Mutating a nanobody against Methanolacinia acylphosphatase

The surface that this nanobody covered on acylphosphatase from Methanolacinia was formed mainly by a helix and a neighbouring strand. It mixed hydrophobic side chains with polar and charged ones, many of them acidic. All structures and outcomes described here were computed, so better and worse refer to predictions rather than measured affinities.

Target sequence: MAMAQDTDASGITEEQTPRLKTIEAYVTGKVQGVGFRACVRRIASQLSITGEVMNLEDGRVCIRASGDDIIIDKFLSSLQECPRAHIRDIDIYEKEPMDYEDFEIVRVY

Starting nanobody: QVQLQESGGGLVQPGGSLRLSCAASGSISDLIFVGWYRQPPGKQREWVATILSSGGTNYADSVKGRFAISRDNAKNTVYLQMNDLKPEDTAVYYCNALSRRGLSWGQGTQVTVSS

The two are predicted to dock like this:
Amino acid sequence: MAMAQDTDASGITEEQTPRLKTIEAYVTGKVQGVGFRACVRRIASQLSITGEVMNLEDGRVCIRASGDDIIIDKFLSSLQECPRAHIRDIDIYEKEPMDYEDFEIVRVY
Amino acid sequence: QVQLQESGGGLVQPGGSLRLSCAASGSISDLIFVGWYRQPPGKQREWVATILSSGGTNYADSVKGRFAISRDNAKNTVYLQMNDLKPEDTAVYYCNALSRRGLSWGQGTQVTVSS
């Protein structure tokens, strides 16, 4: 852990620590039953994004993704490349940073 | 939601060039990405190219080396330079953009490549 140069004394913020960003994205469209979750996991692995992806009962796909701020943006743009999926909308919520160990396809019951 | 308007489509002969424009109603520096899609006659819409706010670009294999996406933040416009056009490039071209407020789509501009 080489972040000891953060000095926060005198009111300096923690902005010099690595910026782990966690988002929760809801994807609407033809996104279930078309291989989209597998495509999302493949992209996440290529970009070293951690988190999870799941189908929701209302037909949306929920993605939780943690990684560097710039890499998260690339991850989101790469979802457009998934074959057979047709994305109509992406709703994004920033969440408290969270570490995941890998990127998993999970079920929500 | 940002509003998007494409322009620059038209009729061109094989081997020709066109430059499409995607004009945004708001600042494009706040967008996560801007992308281009196309819908050939009778087919599903397919992804063509994307540019990130950081400037990184990516292209579908079918257009690599012929198309170039770029942006002009001062004009709030993203461009798609299309070179060496082929009949299979005939389509309605759409831009989209992702902001923190969601994904927006333009209305489309027709490109026809025909002798």
């Amino acid at each position: 852990m080489a972040m000891a140069q953060d000095t926060d004394a005198s009111g300096i913020t923690e902005e010099q620590t690595p910026r782990l960003k966690t988002i929760e994205a809801y994807v609407t469209g033809k996104v279930q039953g078309v291989g989209f979750r597998a495509c999302v996991r493949r992209i996440a692995s290529q970009l070293s994004i951690t988190g999870e992806v799941m189908n929701l009962e209302d037909g949306r796909v929920c993605i939780r993704a943690s990684g560097d701020d710039i890499i998260i943006d690339k991850f989101l743009s790469s979802l457009q490349e998934c074959p057979r999926a047709h994305i109509r909308d992406i709703d994004i919520y920033e969440k408290e940073p969270m570490d995941y160990e890998d990127f998993e396809i999970v079920r929500v019951y | 939601q940002v509003q998007l308007q494409e322009s620059g489509g038209g009729l061109v002969q094989p081997g020709g060039s066109l430059r499409l424009s995607c004009a945004a109603s708001g600042s494009i520096s706040d967008l996560i990405f801007v992308g281009w899609y196309r819908q050939p006659p009778g087919k599903q819409r397919e992804w063509v190219a994307t540019i990130l706010s950081s400037g990184g670009t990516n292209y579908a294999d079918s257009v690599k080396g012929r198309f170039a996406i770029s942006r002009d933040n001062a004009k709030n416009t993203v461009y798609l330079q299309m070179n060496d056009l082929k009949p299979e490039d005939t389509a309605v071209y759409y831009c989209n953009a992702l902001s923190r407020r969601g994904l927006s789509w333009g209305q489309g501009t027709q490109v026809t490549v025909s002798s």

Residues are numbered sequentially along each chain, not by an antibody scheme. In the starting model, the binder's CDR1 and CDR2 loops and part of its framework faced the target helix from Asp73 to Glu81, while CDR3 reached across to the target strand around Ile90. Each trial made a mutation in the baseline, meaning the best design so far, and was compared with it.

Trial 1 made N58S in CDR2, which in this model appeared to leave the nanobody better at binding the target. Asn58 had hydrogen-bonded to target Glu81, whereas the shorter serine only grazed that residue. The contacts did not explain the gain, though they showed that a modelled hydrogen bond can be dispensable. N58S entered the baseline.

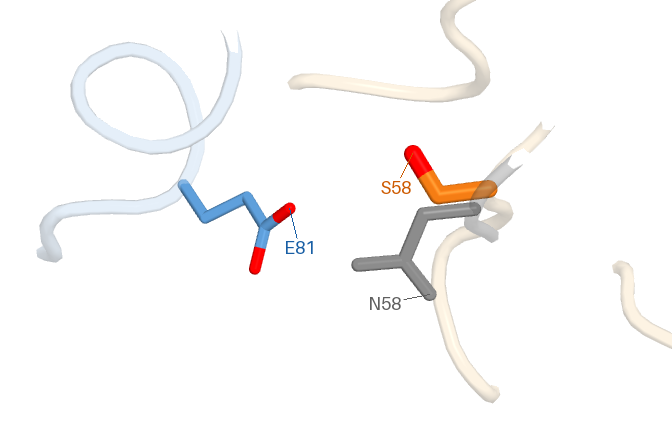
N58S beside target Glu81, with the old side chain in gray, the new one in orange and the target residue in blue. Each close-up shows one of several predicted models, with close polar atoms joined by dashes; the text counts only contacts that most of the models share.

Trial 2 made G56S, also in CDR2, and the prediction flagged it as possibly neutral for affinity. Neither glycine nor serine kept a steady contact with the target, so the added hydroxyl had no evident partner there. Elsewhere, binder Gln44 came to rest against target His86, without a net benefit. The baseline kept Gly56.

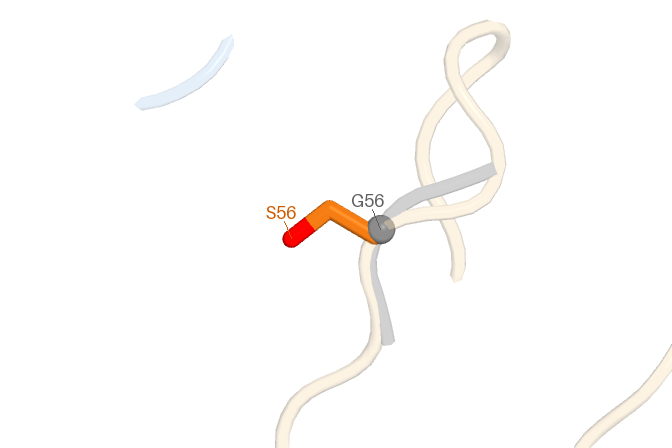
G56S, with no target residue near enough to be drawn.

Trial 3 made L52T in CDR2, and predicted binding dropped. Leu52 had lain against target Lys74, while threonine only brushed target Asp73, Lys74 and Ser77. Lysine has a long hydrocarbon stem beneath its charge, which a leucine can use as a packing surface. The shorter, more polar threonine probably covered it less well, and Leu52 stayed.

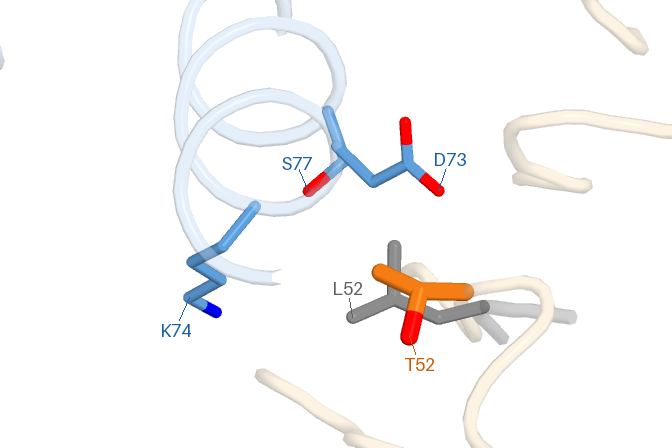
L52T with target Asp73, Lys74 and Ser77.

Trial 4 made F33H in CDR1, which in the model left the nanobody far worse at binding. Phe33 had packed against Leu76, Ser77 and Gln80 on the target helix. Histidine still touched Ser77 and Gln80 and formed hydrogen bonds to them, but it lost Leu76. Binder Tyr37, Trp47 and Leu52 also lost their packing against target Gln80, Glu81 and Lys74, respectively.

There were gains elsewhere, as binder Arg100 formed salt bridges with target Asp69 and Asp73, and binder Leu103 made a backbone hydrogen bond with target Ile90. The new polar contacts apparently could not replace close packing along the helix. Phe33 was retained.

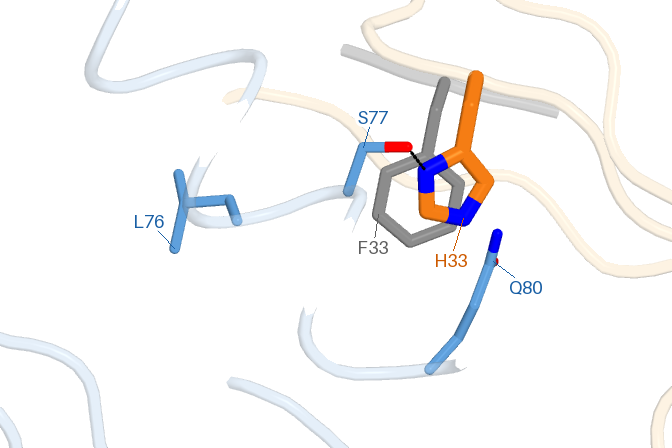
F33H with target Leu76, Ser77 and Gln80.

Trial 5 made G102E in CDR3, and the prediction flagged a possible affinity gain. Gly102 had only skimmed target Asp89, Ile90 and Asp91. Glutamate placed a negative charge near Asp91, which would ordinarily be unfavorable, but the surrounding contacts changed too. Binder Arg101 and Leu103 gained backbone-to-backbone hydrogen bonds with target Ile92 and Ile90, respectively, and binder Gln44 settled against target His86.

Meanwhile, binder Leu103 lost its backbone hydrogen bond to target Asp89, and binder Ile32 no longer packed against target Leu76. Replacing a flexible glycine may have helped the loop pair with the target strand enough to outweigh these costs. G102E was carried forward with N58S.

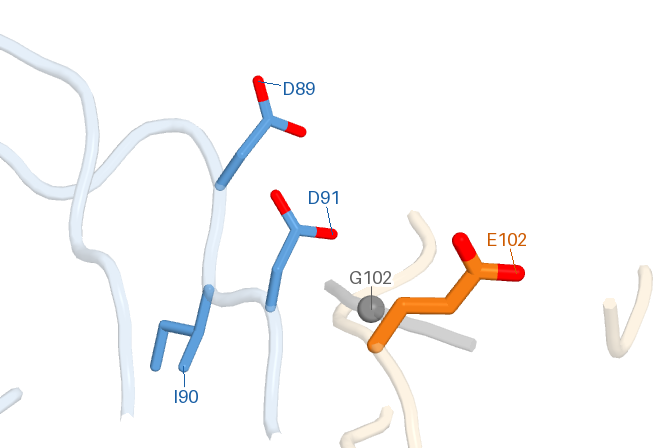
G102E with target Asp89, Ile90 and Asp91.

Trial 6 made L98F in CDR3, and computed binding fell sharply. Leu98 had nestled against target Leu76, Ile90 and Ile92, a hydrophobic patch spanning helix and strand. The variant could not be placed reliably on the target, so its contacts were unknown. Phenylalanine is also hydrophobic, but its larger, flat ring may not have fitted the patch. Leu98 stayed.

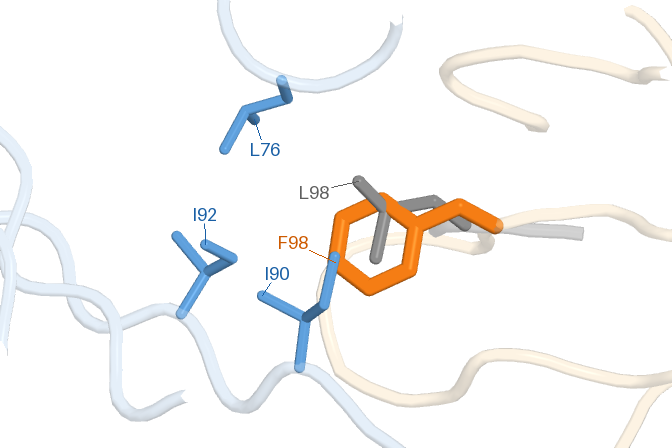
L98F with target Leu76, Ile90 and Ile92.

Trial 7 made L103Q in CDR3, which appeared to leave the modelled nanobody much worse at binding. Leu103 had rested against target Asp89 and Ile90 while its backbone paired with that of Ile90. With glutamine, the binder took a different pose, in which the new residue lay against target Val108. The leucine side chain may have helped hold CDR3 along the strand, and it was retained.

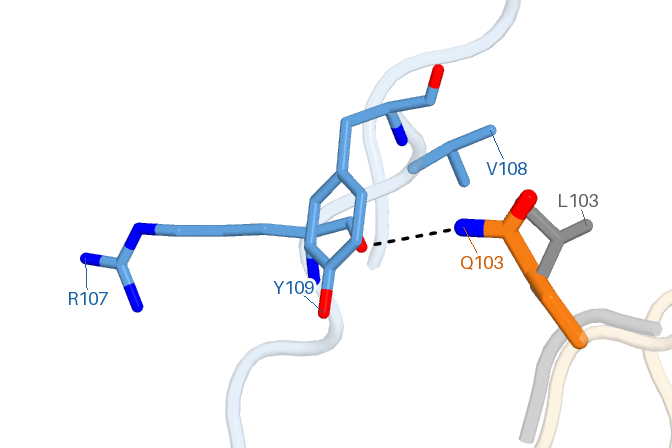
L103Q with target Arg107, Val108 and Tyr109, the old binder laid onto the new pose.

Trial 8 made S58D in CDR2, and the prediction pointed to a large loss of affinity. In the model of this baseline, Ser58 hydrogen-bonded to target Glu81. Aspartate instead brought its own negative charge close to that glutamate, making repulsion a likely cause. The baseline kept Ser58.

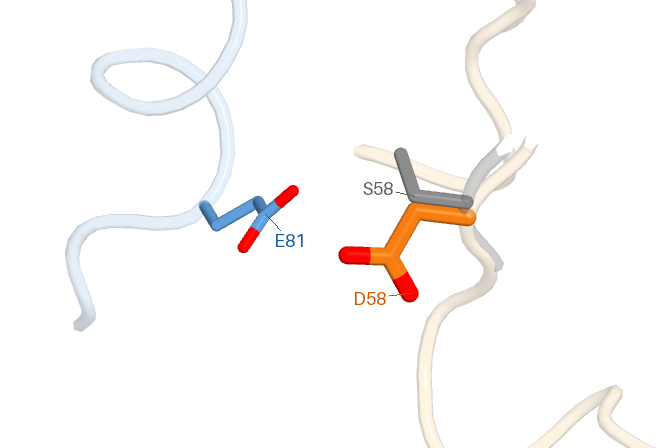
S58D with target Glu81.

Trial 9 made V34T in CDR1, and predicted binding rose. Neither residue had a lasting contact with the target, so the contacts offered no explanation. Threonine resembles valine in shape, with a hydroxyl in place of a methyl group, and an indirect effect on the neighbouring binder Phe33 was one possibility. V34T joined N58S and G102E in the baseline.

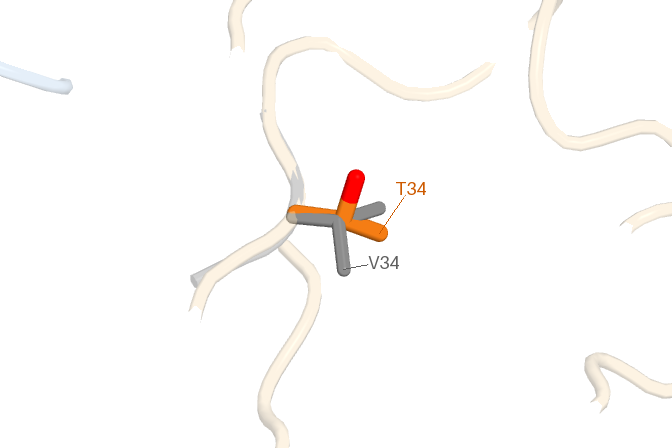
V34T, with no target residue near enough to be drawn.

Trial 10 made L98N in CDR3, which in this model left the nanobody far worse at binding the target. Leucine had covered target Leu76, Ile90 and Ile92, and with asparagine no dependable pose emerged. A polar amide is a poor partner for such hydrophobic side chains. Together with L98F, this suggested that the patch needed both nonpolar chemistry and a particular shape. Leu98 remained.

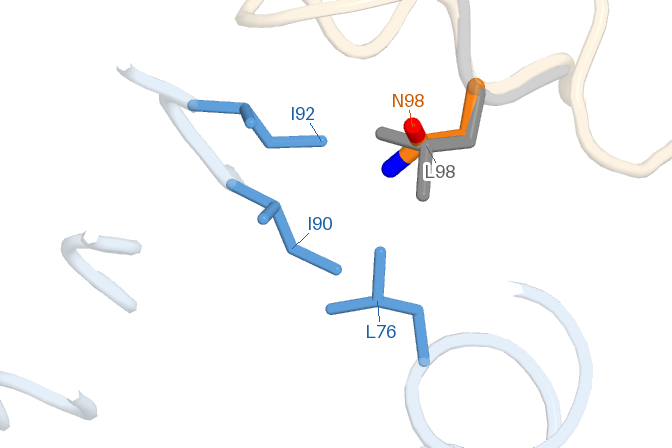
L98N with target Leu76, Ile90 and Ile92, the variant laid onto the earlier design's pose.

Trial 11 made R101I in CDR3, and the prediction suggested little or no change in affinity. Arg101 had hydrogen-bonded through its backbone to the backbone of target Ile92, and isoleucine did the same. A main-chain contact can survive a large change of side chain, which probably accounted for the tolerance. With nothing gained, the baseline kept Arg101.

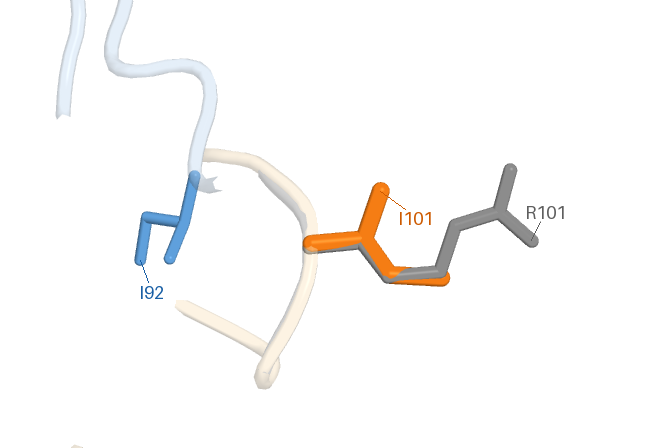
R101I with target Ile92.

Trial 12 made S58D again, now in the baseline carrying V34T, and computed binding dropped. Here Ser58 made only light contact with target Glu81, while aspartate again set like charges side by side. The loss was less severe than in trial 8, but it occurred with no serine hydrogen bond to lose, which supported repulsion as a cause. Ser58 stayed.

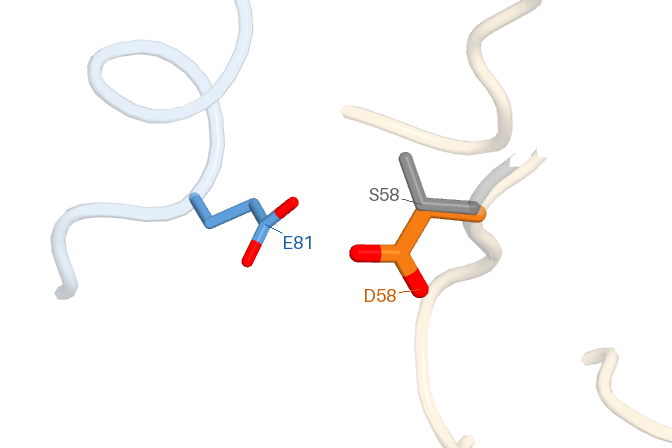
S58D beside target Glu81.

Trial 13 made L103K in CDR3, which appeared in the model to weaken binding greatly. Leu103 had supplied packing against target Asp89 and Ile90 and a backbone hydrogen bond to Ile90. The lysine variant had no trustworthy placement. Although a positive charge could in principle complement Asp89, the long, flexible side chain seemed unable to stand in for leucine, which was kept.

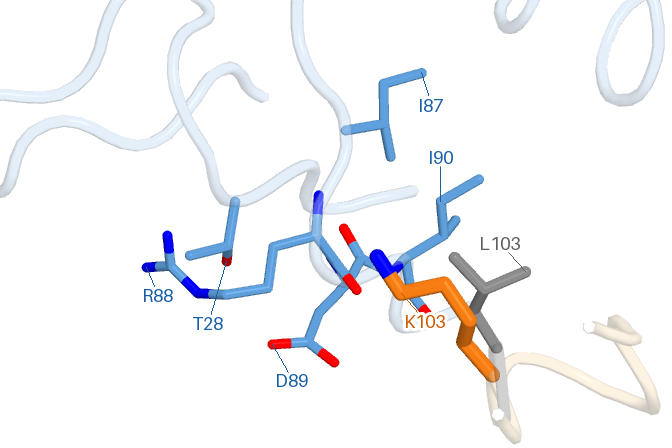
L103K with target Thr28, Ile87, Arg88, Asp89 and Ile90, the variant laid onto the earlier design's pose.

Trial 14 made I32R in CDR1, and the prediction flagged a possible affinity loss. Ile32 had leaned against target Asp73. Arginine kept that contact, added a salt bridge to the same residue and reached target Leu76, while binder Trp47 lost its packing against target Gln80. That loss, or the cost of drawing a charged group out of water, may have outweighed the salt bridge. Ile32 was retained.

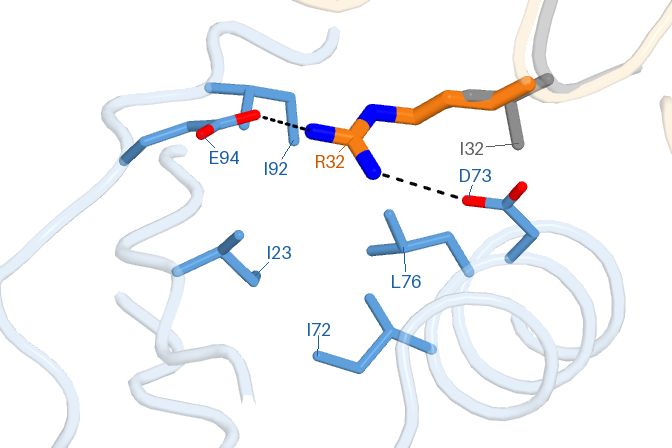
I32R with target Ile23, Ile72, Asp73, Leu76, Ile92 and Glu94.

Trial 15 made F33I in CDR1, and predicted binding fell steeply. Phe33 had spread across target Leu76, Ser77 and Gln80, whereas the isoleucine variant yielded no reliable complex. Histidine had offered a ring with more polarity, and isoleucine offered hydrophobicity without a ring. The results together suggested that the helix favored a broad, nonpolar aromatic face, and Phe33 stayed.

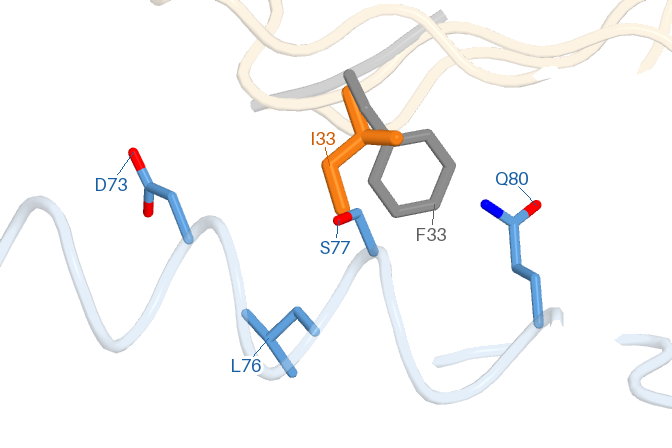
F33I with target Asp73, Leu76, Ser77 and Gln80, the variant laid onto the earlier design's pose.

Trial 16 made L103I in CDR3, which in this model left the nanobody far worse at binding. Leucine had sat against target Asp89 and Ile90, but with isoleucine the pose became uncertain. These side chains are alike in size and hydrophobicity, though isoleucine branches closer to the backbone. Alongside the glutamine and lysine results, this implied that leucine's exact shape mattered for packing or for backbone pairing. Leu103 remained.

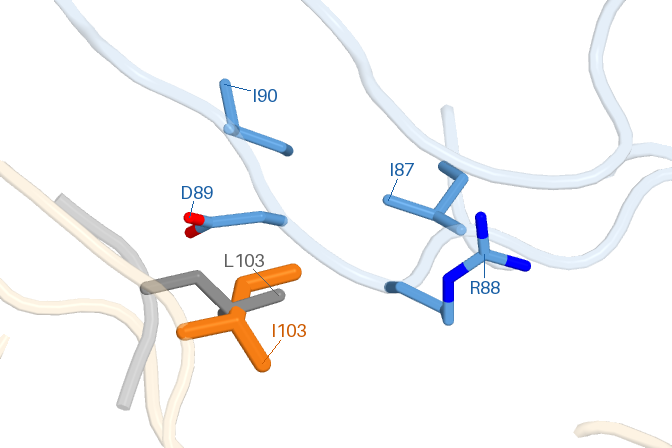
L103I with target Ile87, Arg88, Asp89 and Ile90.

Trial 17 made S58P in CDR2, and the prediction signalled a large affinity loss. Proline, like serine, scarcely met target Glu81, and the changes lay elsewhere. Binder Tyr37 lost its packing against target Gln80, binder Asn96 lost its hydrogen bond to that residue, and binder Leu52 no longer rested on target Lys74. Proline restricts the backbone and lacks an amide hydrogen, so it may have distorted the surface facing the helix. Ser58 was kept.

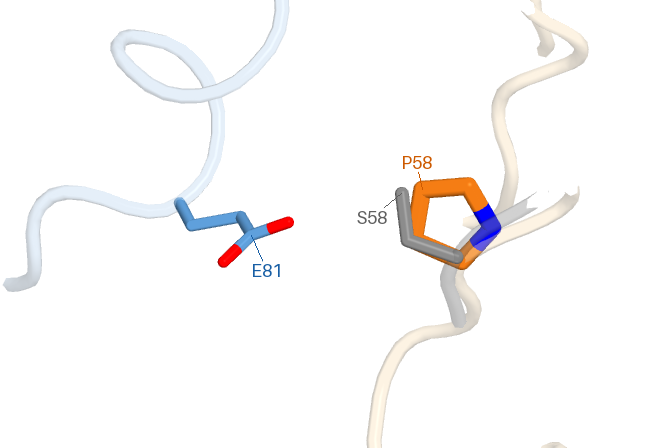
S58P with target Glu81.

The best design overall was the baseline reached in trial 9, carrying V34T, N58S and G102E. It was predicted to bind far better than the starting nanobody, and its interface was modelled with confidence.

Final nanobody: QVQLQESGGGLVQPGGSLRLSCAASGSISDLIFTGWYRQPPGKQREWVATILSSGGTSYADSVKGRFAISRDNAKNTVYLQMNDLKPEDTAVYYCNALSRRELSWGQGTQVTVSS

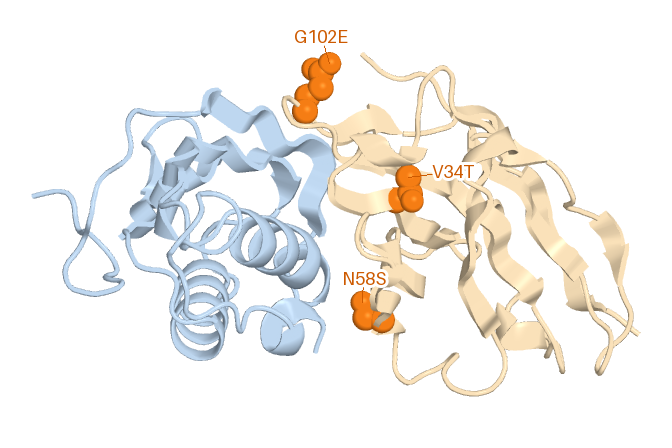
The whole final complex, with the target in pale blue, the binder in pale orange and the side chains changed by V34T, N58S and G102E as orange spheres.

On the target helix, the predictions favored a nonpolar aromatic ring at binder position 33, against target Leu76, Ser77 and Gln80. They also preferred the aliphatic binder residues Ile32 and Leu52, against target Asp73 and Lys74, to the replacements tried. In the final model, binder Tyr37, Thr50 and Asn96 hydrogen-bonded to target Gln80, and binder Arg100 formed salt bridges with target Asp69 and Asp73, although no mutation tested those positions.

Toward the strand, the predictions favored leucine at binder position 98, over target Leu76, Ile90 and Ile92, and leucine at binder position 103, against target Asp89 and Ile90. The preferred CDR3 paired its backbone with the strand through positions 101 and 103, accepted arginine or isoleucine at 101, and did better with glutamate than glycine at 102. Elsewhere in the binder, a small, neutral serine suited position 58, and threonine was favored at 34 despite having no steady target contact.

The changes to avoid, by these predictions, were aspartate or proline at binder position 58 and alterations of shape or polarity at binder Phe33, Leu98 and Leu103, even conservative ones. Preserving that close packing was favored over adding hydrogen bonds or salt bridges at its expense.